Q: What is the target, and where does the binder sit? Here are the sequences.

Target: MNYFNVGVKFGGTDDMWHLFSEKNCWFMGYHENEKPVLDQQAEKVRVGDIFIAKAYGNTAQSNYYVRAIGIVKSLEKPMDIPEKYKDRKGFSVIWIKYFDELIPLSASEYERGGAYTYTIHIEKNEKFIAKINEMMKYDYQGEVYI

Starting minibinder: SSFKLFPIFVEVVKNAFSKATPKKLFRAFKFYQKLRFKIENPTEEEKEEVREKIKEKLEKLLKEN

Predicted structure:
């Protein structure tokens, strides 16, 4: 079971979170074959892997901002996404934890660089993964902040 | 450290991905959070108990309209 960091703001300005949460999906803003390194990351994704949805404002931030945590349901996007996004590499995702306010996690505390994570990248930092797992433990409320 | 019960939850719900709505799977996750709250280092018996309780919860959720 792998964890992936995934971005929800295309170009740092176009916030896709409402669409991703409504349609239970994630997809990249790039067309297939436009960014081979990102395509290689996406090819590592398997059903049951964990997505850590992040929102970034710029590259100078000392924090990572967590929007949501999800489970990959399918290696294909849902059928009901807007036509203009149907050619984007993406996945069906069950978003199991949502945050109304972005959760800041210190980049220096988790031994991560100050650069924000573009699009998709596998997460291998054990301390950061342990924090993400901890964030999933303590929400006993039946209500979801979306 | 070890978040050993979460992989069990994921394994169980994967079997229901074709049958359950995202909303039902989210509700199953909330039930899982309640089960695991006080279990830090689960025994093999506790792991099996959690697996069976999650399966039972999912079966009930799948019967709801």
């Amino acid at each position: 079971m792998n964890y992936f960091n995934v971005g929800v703001k295309f170009g740092g300005t176009d916030d896709m979170w409402h669409l991703f949460s409504e349609k239970n999906c994630w997809f990249m803003g790039y067309h297939e074959n436009e960014k081979p390194v990102l395509d290689q990351q996406a090819e590592k994704v398997r059903v049951g892997d964990i997505f850590i949805a992040k929102a970034y404002g710029n590259t100078a931030q000392s924090n990572y901002y967590v929007r949501a945590i999800g489970i990959v349901k399918s290696l294909e996007k849902p059928m009901d996404i807007p036509e203009k996004y149907k050619d984007r590499k993406g996945f069906s995702v069950i978003w199991i934890k949502y945050f109304d306010e972005l959760i800041p996690l210190s980049a220096s505390e988790y031994e991560r660089g100050g650069a924000y994570t573009y699009t998709i990248h596998i997460e291998k930092n054990e301390k950061f993964i342990a924090k993400i797992n901890e964030m999933m433990k303590y929400d006993y409320q039946g209500e979801v902040y979306i | 450290s070890s978040f050993k019960l979460f992989p069990i939850f994921v394994e169980v719900v994967k079997n229901a991905f074709s049958k359950a709505t995202p909303k039902k799977l989210f509700r199953a996750f909330k039930f899982y959070q309640k089960l695991r709250f006080k279990i830090e280092n689960p025994t093999e018996e506790e792991k099996e108990e959690v697996r069976e309780k999650i399966k039972e919860k999912l079966e009930k959720l799948l019967k709801e309209n």

A: It is an EVE domain-containing protein from Ruminococcus. The 65-residue binder lays two helices over a hydrophobic patch formed by target Ile50, Ile71, Ile94, Ile96 and Met136, with Lys73 and Lys137 at the edges. All structures and binding effects here are computed predictions, not measurements.

Q: The first step is Phe17→Glu + Pro22→Lys on the binder. What happens?

A: Phe17 rests on target Val47, Ile71 and Lys73, and Pro22 on Asn24 and Ile94. The variant underperforms the start in silico. No reliable pose emerges, perhaps because charges suit these largely nonpolar contacts poorly.

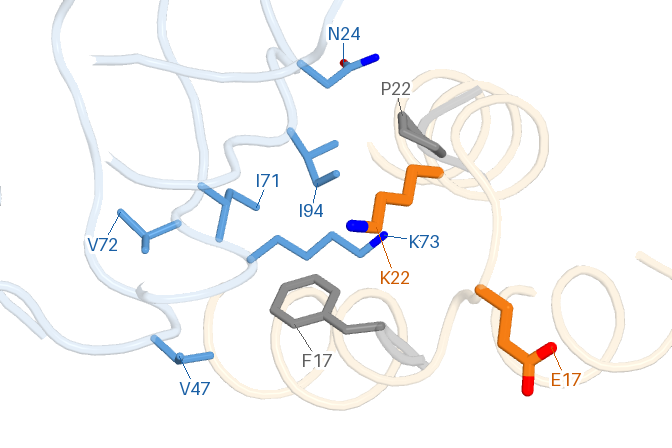
Phe17→Glu + Pro22→Lys overlaid on the earlier pose near target Ile71 and Ile94, with old side chains gray, new ones orange and target residues blue. The close-ups each come from a single predicted structure, whose polar contacts are dashed; the text counts only contacts that most of the models share.

Q: What about Phe3→Ala + Phe17→Leu?

A: Phe3 touches target Asn133, Met136 and Lys137, and Phe17 sits as before. This pair outperforms the start in silico and becomes the running best. Ala3 has no stable contact, while Leu17 keeps target Ile71, and the backbones of binder Leu17 and Ala20 hydrogen-bond to Lys73. Less bulk may let the binder settle, though neither swap is isolated.

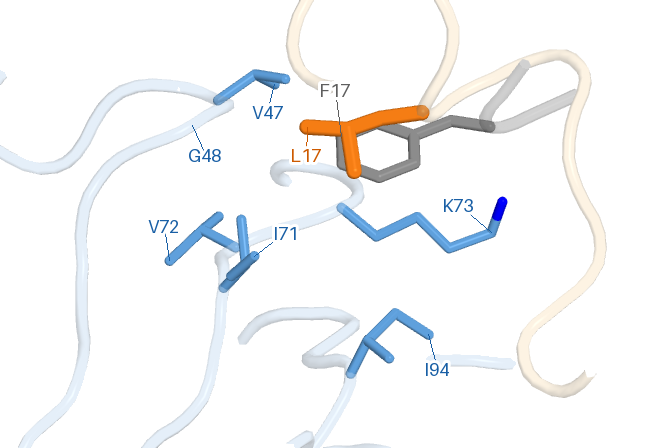
Phe17→Leu beside target Val47, Ile71 and Lys73.

Q: And Phe6→Tyr?

A: Phe6 nestles among target Ile50, Ile96, Asn133 and Met136. Tyrosine underperforms the running best by a wide margin in silico. The binder cannot be placed confidently, possibly because burying a hydroxyl there is costly.

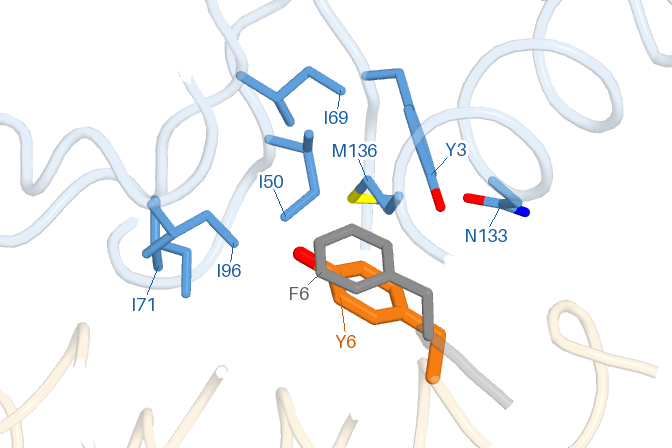
Phe6→Tyr among target Ile50, Ile96 and Met136.

Q: How does Pro7→Asp + Phe29→Tyr fare?

A: Pro7 meets target Met1 and Asn133, while Phe29 covers Ile96 and Met136. In silico, the pair underperforms badly. Its pose is uncertain, and either swap may bring too much polarity to a packed surface.

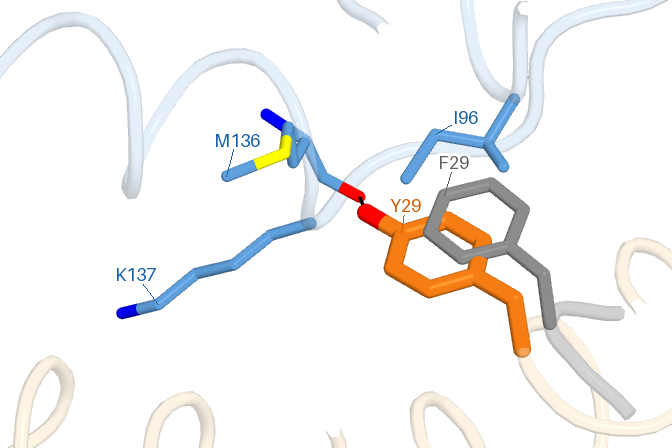
Phe29→Tyr near target Ile96 and Met136.

Q: What comes of Phe6→Met + Pro22→Ile + Gln33→Leu?

A: Phe6 fills its pocket, Pro22 touches target Ile94, and Gln33 hydrogen-bonds to the target backbone at Met136 and Tyr138. The combination greatly underperforms in silico, with no dependable pose. Leucine cannot make those side-chain bonds, but losing either ring could also matter.

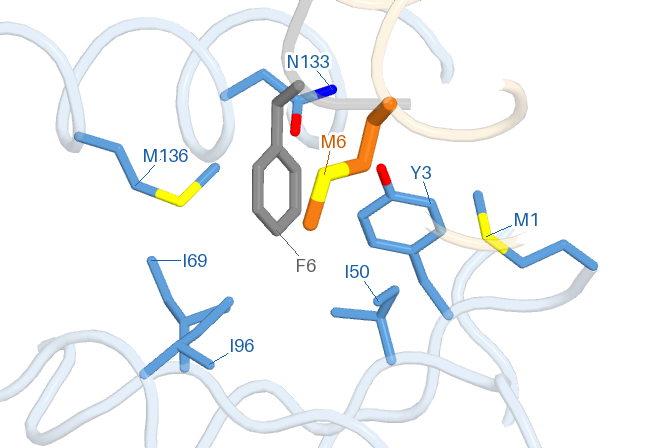
Phe6→Met among target Ile50, Ile96 and Met136.

Q: What does Ala20→Ile do?

A: Ala20, in a loop, bonds through its backbone to target Lys73. Isoleucine strongly outperforms it in silico and is carried forward. The bond persists, binder Leu25 gains target Ile96, and binder Lys14 loses Gly48. These contacts hardly explain the gain; the branched side chain might steady the loop.

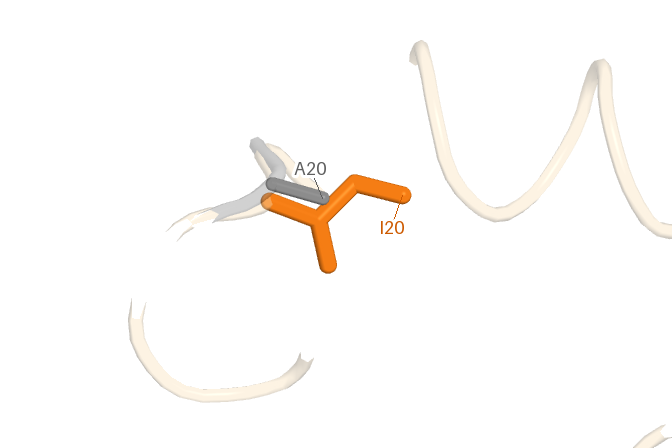
Ala20→Ile, with no target residue near enough to draw.

Q: And Ser18→Pro + Pro22→Ala + Lys57→Ala?

A: Ser18 grazes target Lys73, Pro22 lies on Ile94, and Lys57 has no regular partner. This step underperforms heavily in silico. The binder shifts, losing the contact from its Pro7 to target Met1 and the bond from its Leu17 to Lys73. Relocating a proline may reshape the turn between the helices.

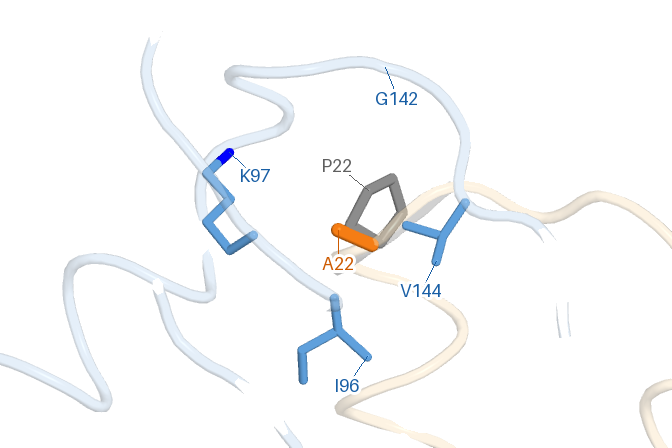
Pro22→Ala near target Ile96 and Lys97, with the old binder overlaid on the new pose.

Q: How about Lys14→Tyr + Pro22→Ile?

A: Lys14 brushes target Val47 and Gly48, and Pro22 still meets Ile94. In silico the variant underperforms by far. Tyr14 packs against both its neighbors and Ile22 adds target Asn24, but binder Leu25 loses Ile96. New peripheral contacts may not repay disturbed central packing.

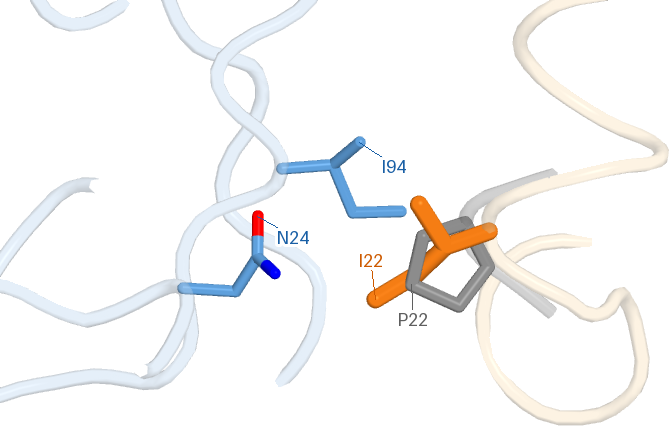
Pro22→Ile beside target Asn24 and Ile94.

Q: What happens with Lys30→Tyr?

A: Lys30 forms a salt bridge with target Asp139. The swap sharply underperforms in silico. Tyr30 finds no lasting partner and binder Pro22 leaves target Ile94; the missing charge pair is a plausible cause.

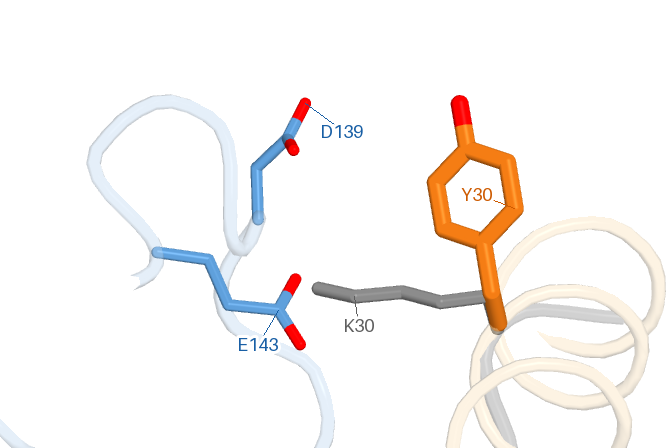
Lys30→Tyr near target Asp139 and Glu143.

Q: And with Val10→Thr?

A: Val10 sits against target Met1 and Ile50. Threonine underperforms it considerably in silico, keeping only Met1. The two are similar in shape, so trading a methyl for a hydroxyl beside Ile50 is the likely cost.

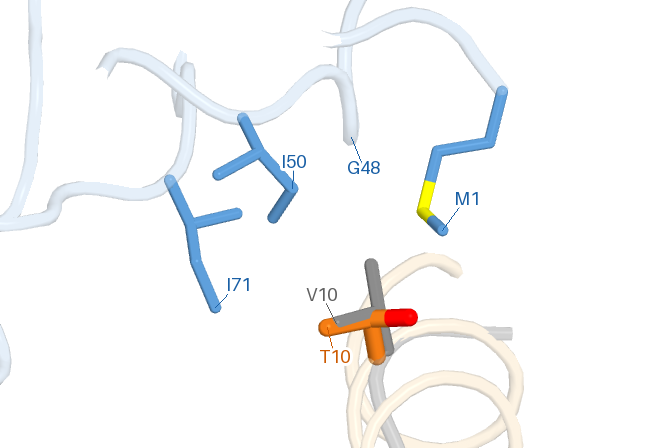
Val10→Thr beside target Met1 and Ile50.

Q: What about Leu25→Trp?

A: Leu25 lies across target Ile94 and Ile96. In silico, tryptophan underperforms severely. It also reaches target Ile71, but binder Val10, Ile20 and Pro22 lose contacts, suggesting that the large ring displaces other parts of the interface.

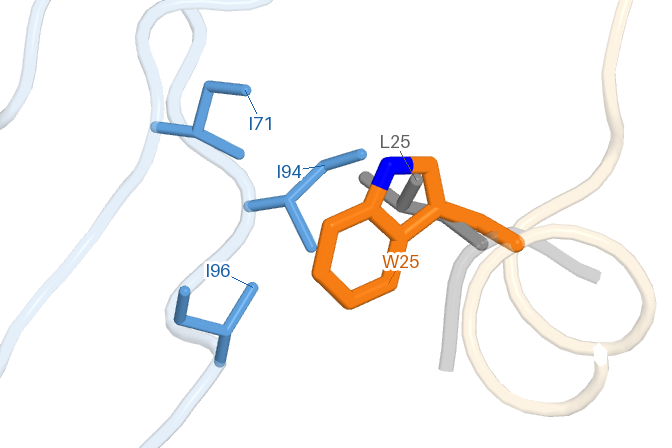
Leu25→Trp against target Ile71, Ile94 and Ile96.

Q: How does Leu17→Ile + Phe29→Trp compare?

A: Leu17 touches target Val47 and Ile71 and bonds to Lys73; Phe29 covers Ile96 and Met136. The pair greatly underperforms the running best in silico. Ile17 lacks the Val47 contact, Trp29 adds target Tyr140, and binder Lys30 loses its salt bridge. Either altered branching or extra bulk could be responsible.

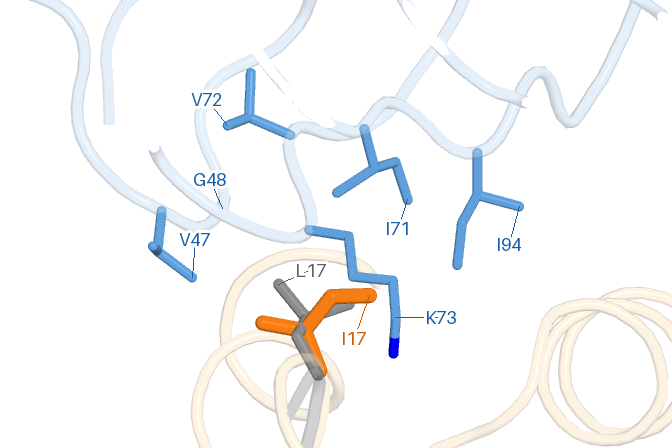
Leu17→Ile near target Val47, Ile71 and Lys73.

Q: What follows from Ser2→Glu + Phe26→Arg?

A: Ser2 has no settled contact, and Phe26 leans on target Ile96. Together the swaps outperform in silico, giving a new running best. Glu2 forms a salt bridge with target Lys137, while Arg26 keeps Ile96 and hydrogen-bonds to the Trp95 backbone. Either polar link may help.

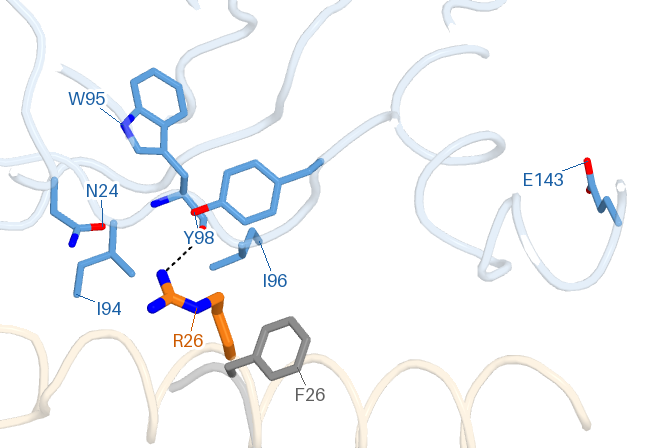
Phe26→Arg beside target Trp95 and Ile96.

Q: And Pro22→Tyr + Arg36→Trp?

A: Pro22 contacts target Asn24 and Ile94, and Arg36 lies along Lys137. This variant underperforms in silico. Tyr22 adds target Lys73 and Trp36 adds Met136, yet binder Leu25 again loses Ile96, so the rings may unsettle their helix's fit.

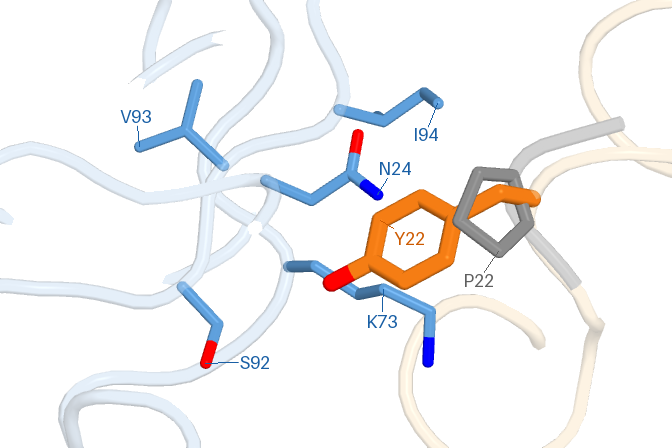
Pro22→Tyr near target Asn24, Lys73 and Ile94.

Q: What about Val13→Leu + Arg26→Asn + Arg36→Ala?

A: Val13 skims target Ile71, Arg26 holds Trp95 and Ile96, and Arg36 meets Lys137. By a large margin, the trio underperforms in silico. All three new side chains make only glancing contact, and binder Glu2 loses its salt bridge. Asparagine may be too short to bond with the target backbone.

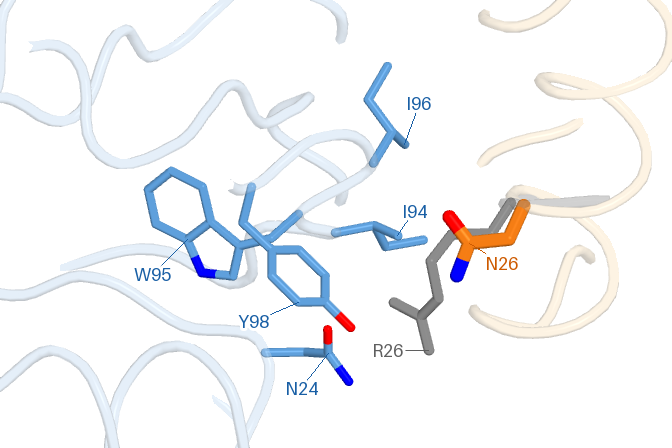
Arg26→Asn near target Trp95 and Ile96.

Q: How does Glu2→Ser + Ser18→Asp + Arg36→Val do?

A: Glu2 touches target Glu134 and pairs with Lys137, Ser18 grazes Lys73, and Arg36 rests on Lys137. The set outperforms in silico and is kept. Ser2 hydrogen-bonds to Lys137, Val36 packs against it, and Asp18 only brushes Lys73. Binder Ser1 and Ala3 gain bonds to target Glu134 and Asn133. Removing a positive charge beside Lys137 may contribute, but the other Arg36 replacements come in losing combinations, so credit is uncertain.

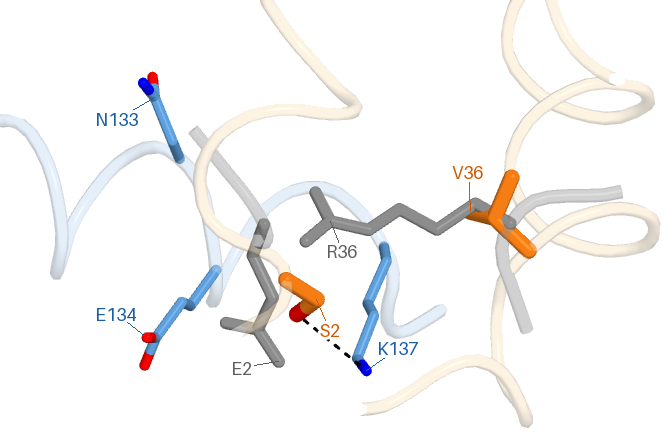
Glu2→Ser + Arg36→Val around target Glu134 and Lys137.

Q: And Ile20→Asn + Phe29→Ser + Gln33→Ser?

A: Ile20 bonds to target Lys73, Phe29 covers Ile96 and Met136, and Gln33 bonds to the Met136 and Tyr138 backbone. In silico this underperforms badly. No trustworthy pose results, perhaps because the serines are too small to replace that packing and bonding.

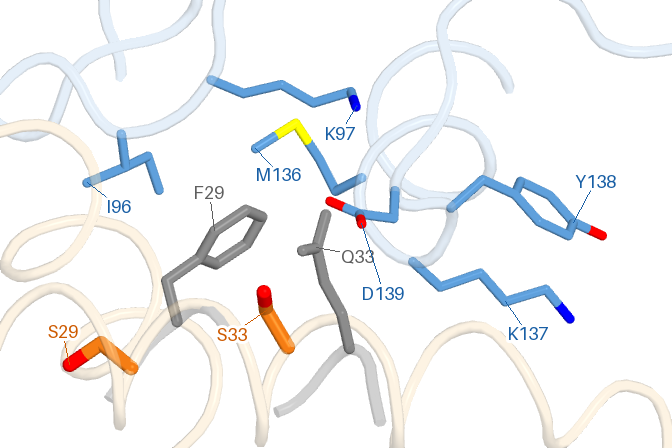
Phe29→Ser + Gln33→Ser overlaid on the earlier pose near target Ile96, Met136 and Tyr138.

Q: What does Phe6→Thr + Leu17→Gly + Asp18→Trp give?

A: Phe6 occupies its pocket, Leu17 spans target Val47, Ile71 and Lys73, and Asp18 skims Lys73. The variant underperforms heavily in silico. Trp18 takes over the surface Gly17 vacates, while Thr6 bonds to target Asn133 but loses Ile50 and Ile96. An underfilled pocket probably contributes.

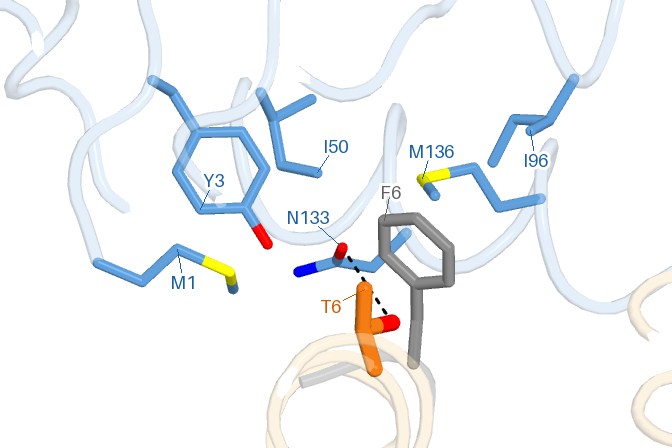
Phe6→Thr among target Ile50, Ile96, Asn133 and Met136.

Q: Which design ranks highest overall?

A: The one carrying Phe3→Ala + Phe17→Leu + Ser18→Asp + Ala20→Ile + Phe26→Arg + Arg36→Val. It far outperforms the start in silico, with a confidently predicted interface.

Its sequence: SSAKLFPIFVEVVKNALDKITPKKLRRAFKFYQKLVFKIENPTEEEKEEVREKIKEKLEKLLKEN

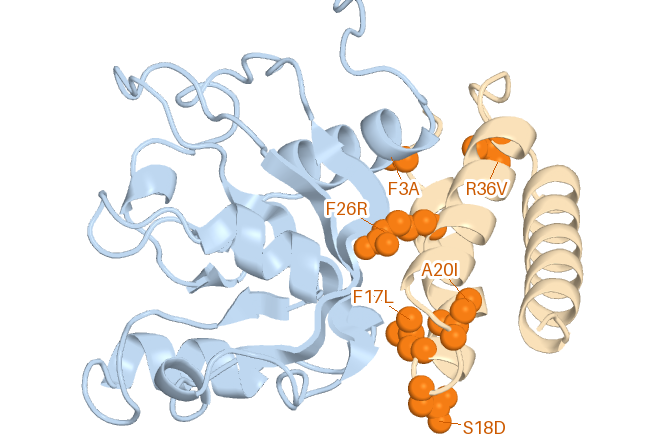
The final complex, with the target pale blue, the binder pale orange and side chains that differ from the start as orange spheres.

Q: So what does this target want from a binder?

A: The predictions favor a closely fitted nonpolar center: binder Phe6 and Phe29 over target Ile96 and Met136, Val10 by Ile50, Leu17 on Ile71, and Pro22 and Leu25 on Ile94, with Ile20 in the connecting loop. Around it, they favor long polar side chains that reach the target backbone, as Arg26 and Gln33 do, and polar or acidic partners for target Lys137, such as binder Ser2 and Glu40. Lysine is preferred to tyrosine at binder position 30, although its salt bridge is absent from the final model.

The evidence is cleanest at binder positions 6, 10, 20, 25 and 30, where swaps come singly. The predictions argue against hydroxyls at 6 and 10 and tryptophan at 25, and, less directly, against replacing Pro22 or Phe29.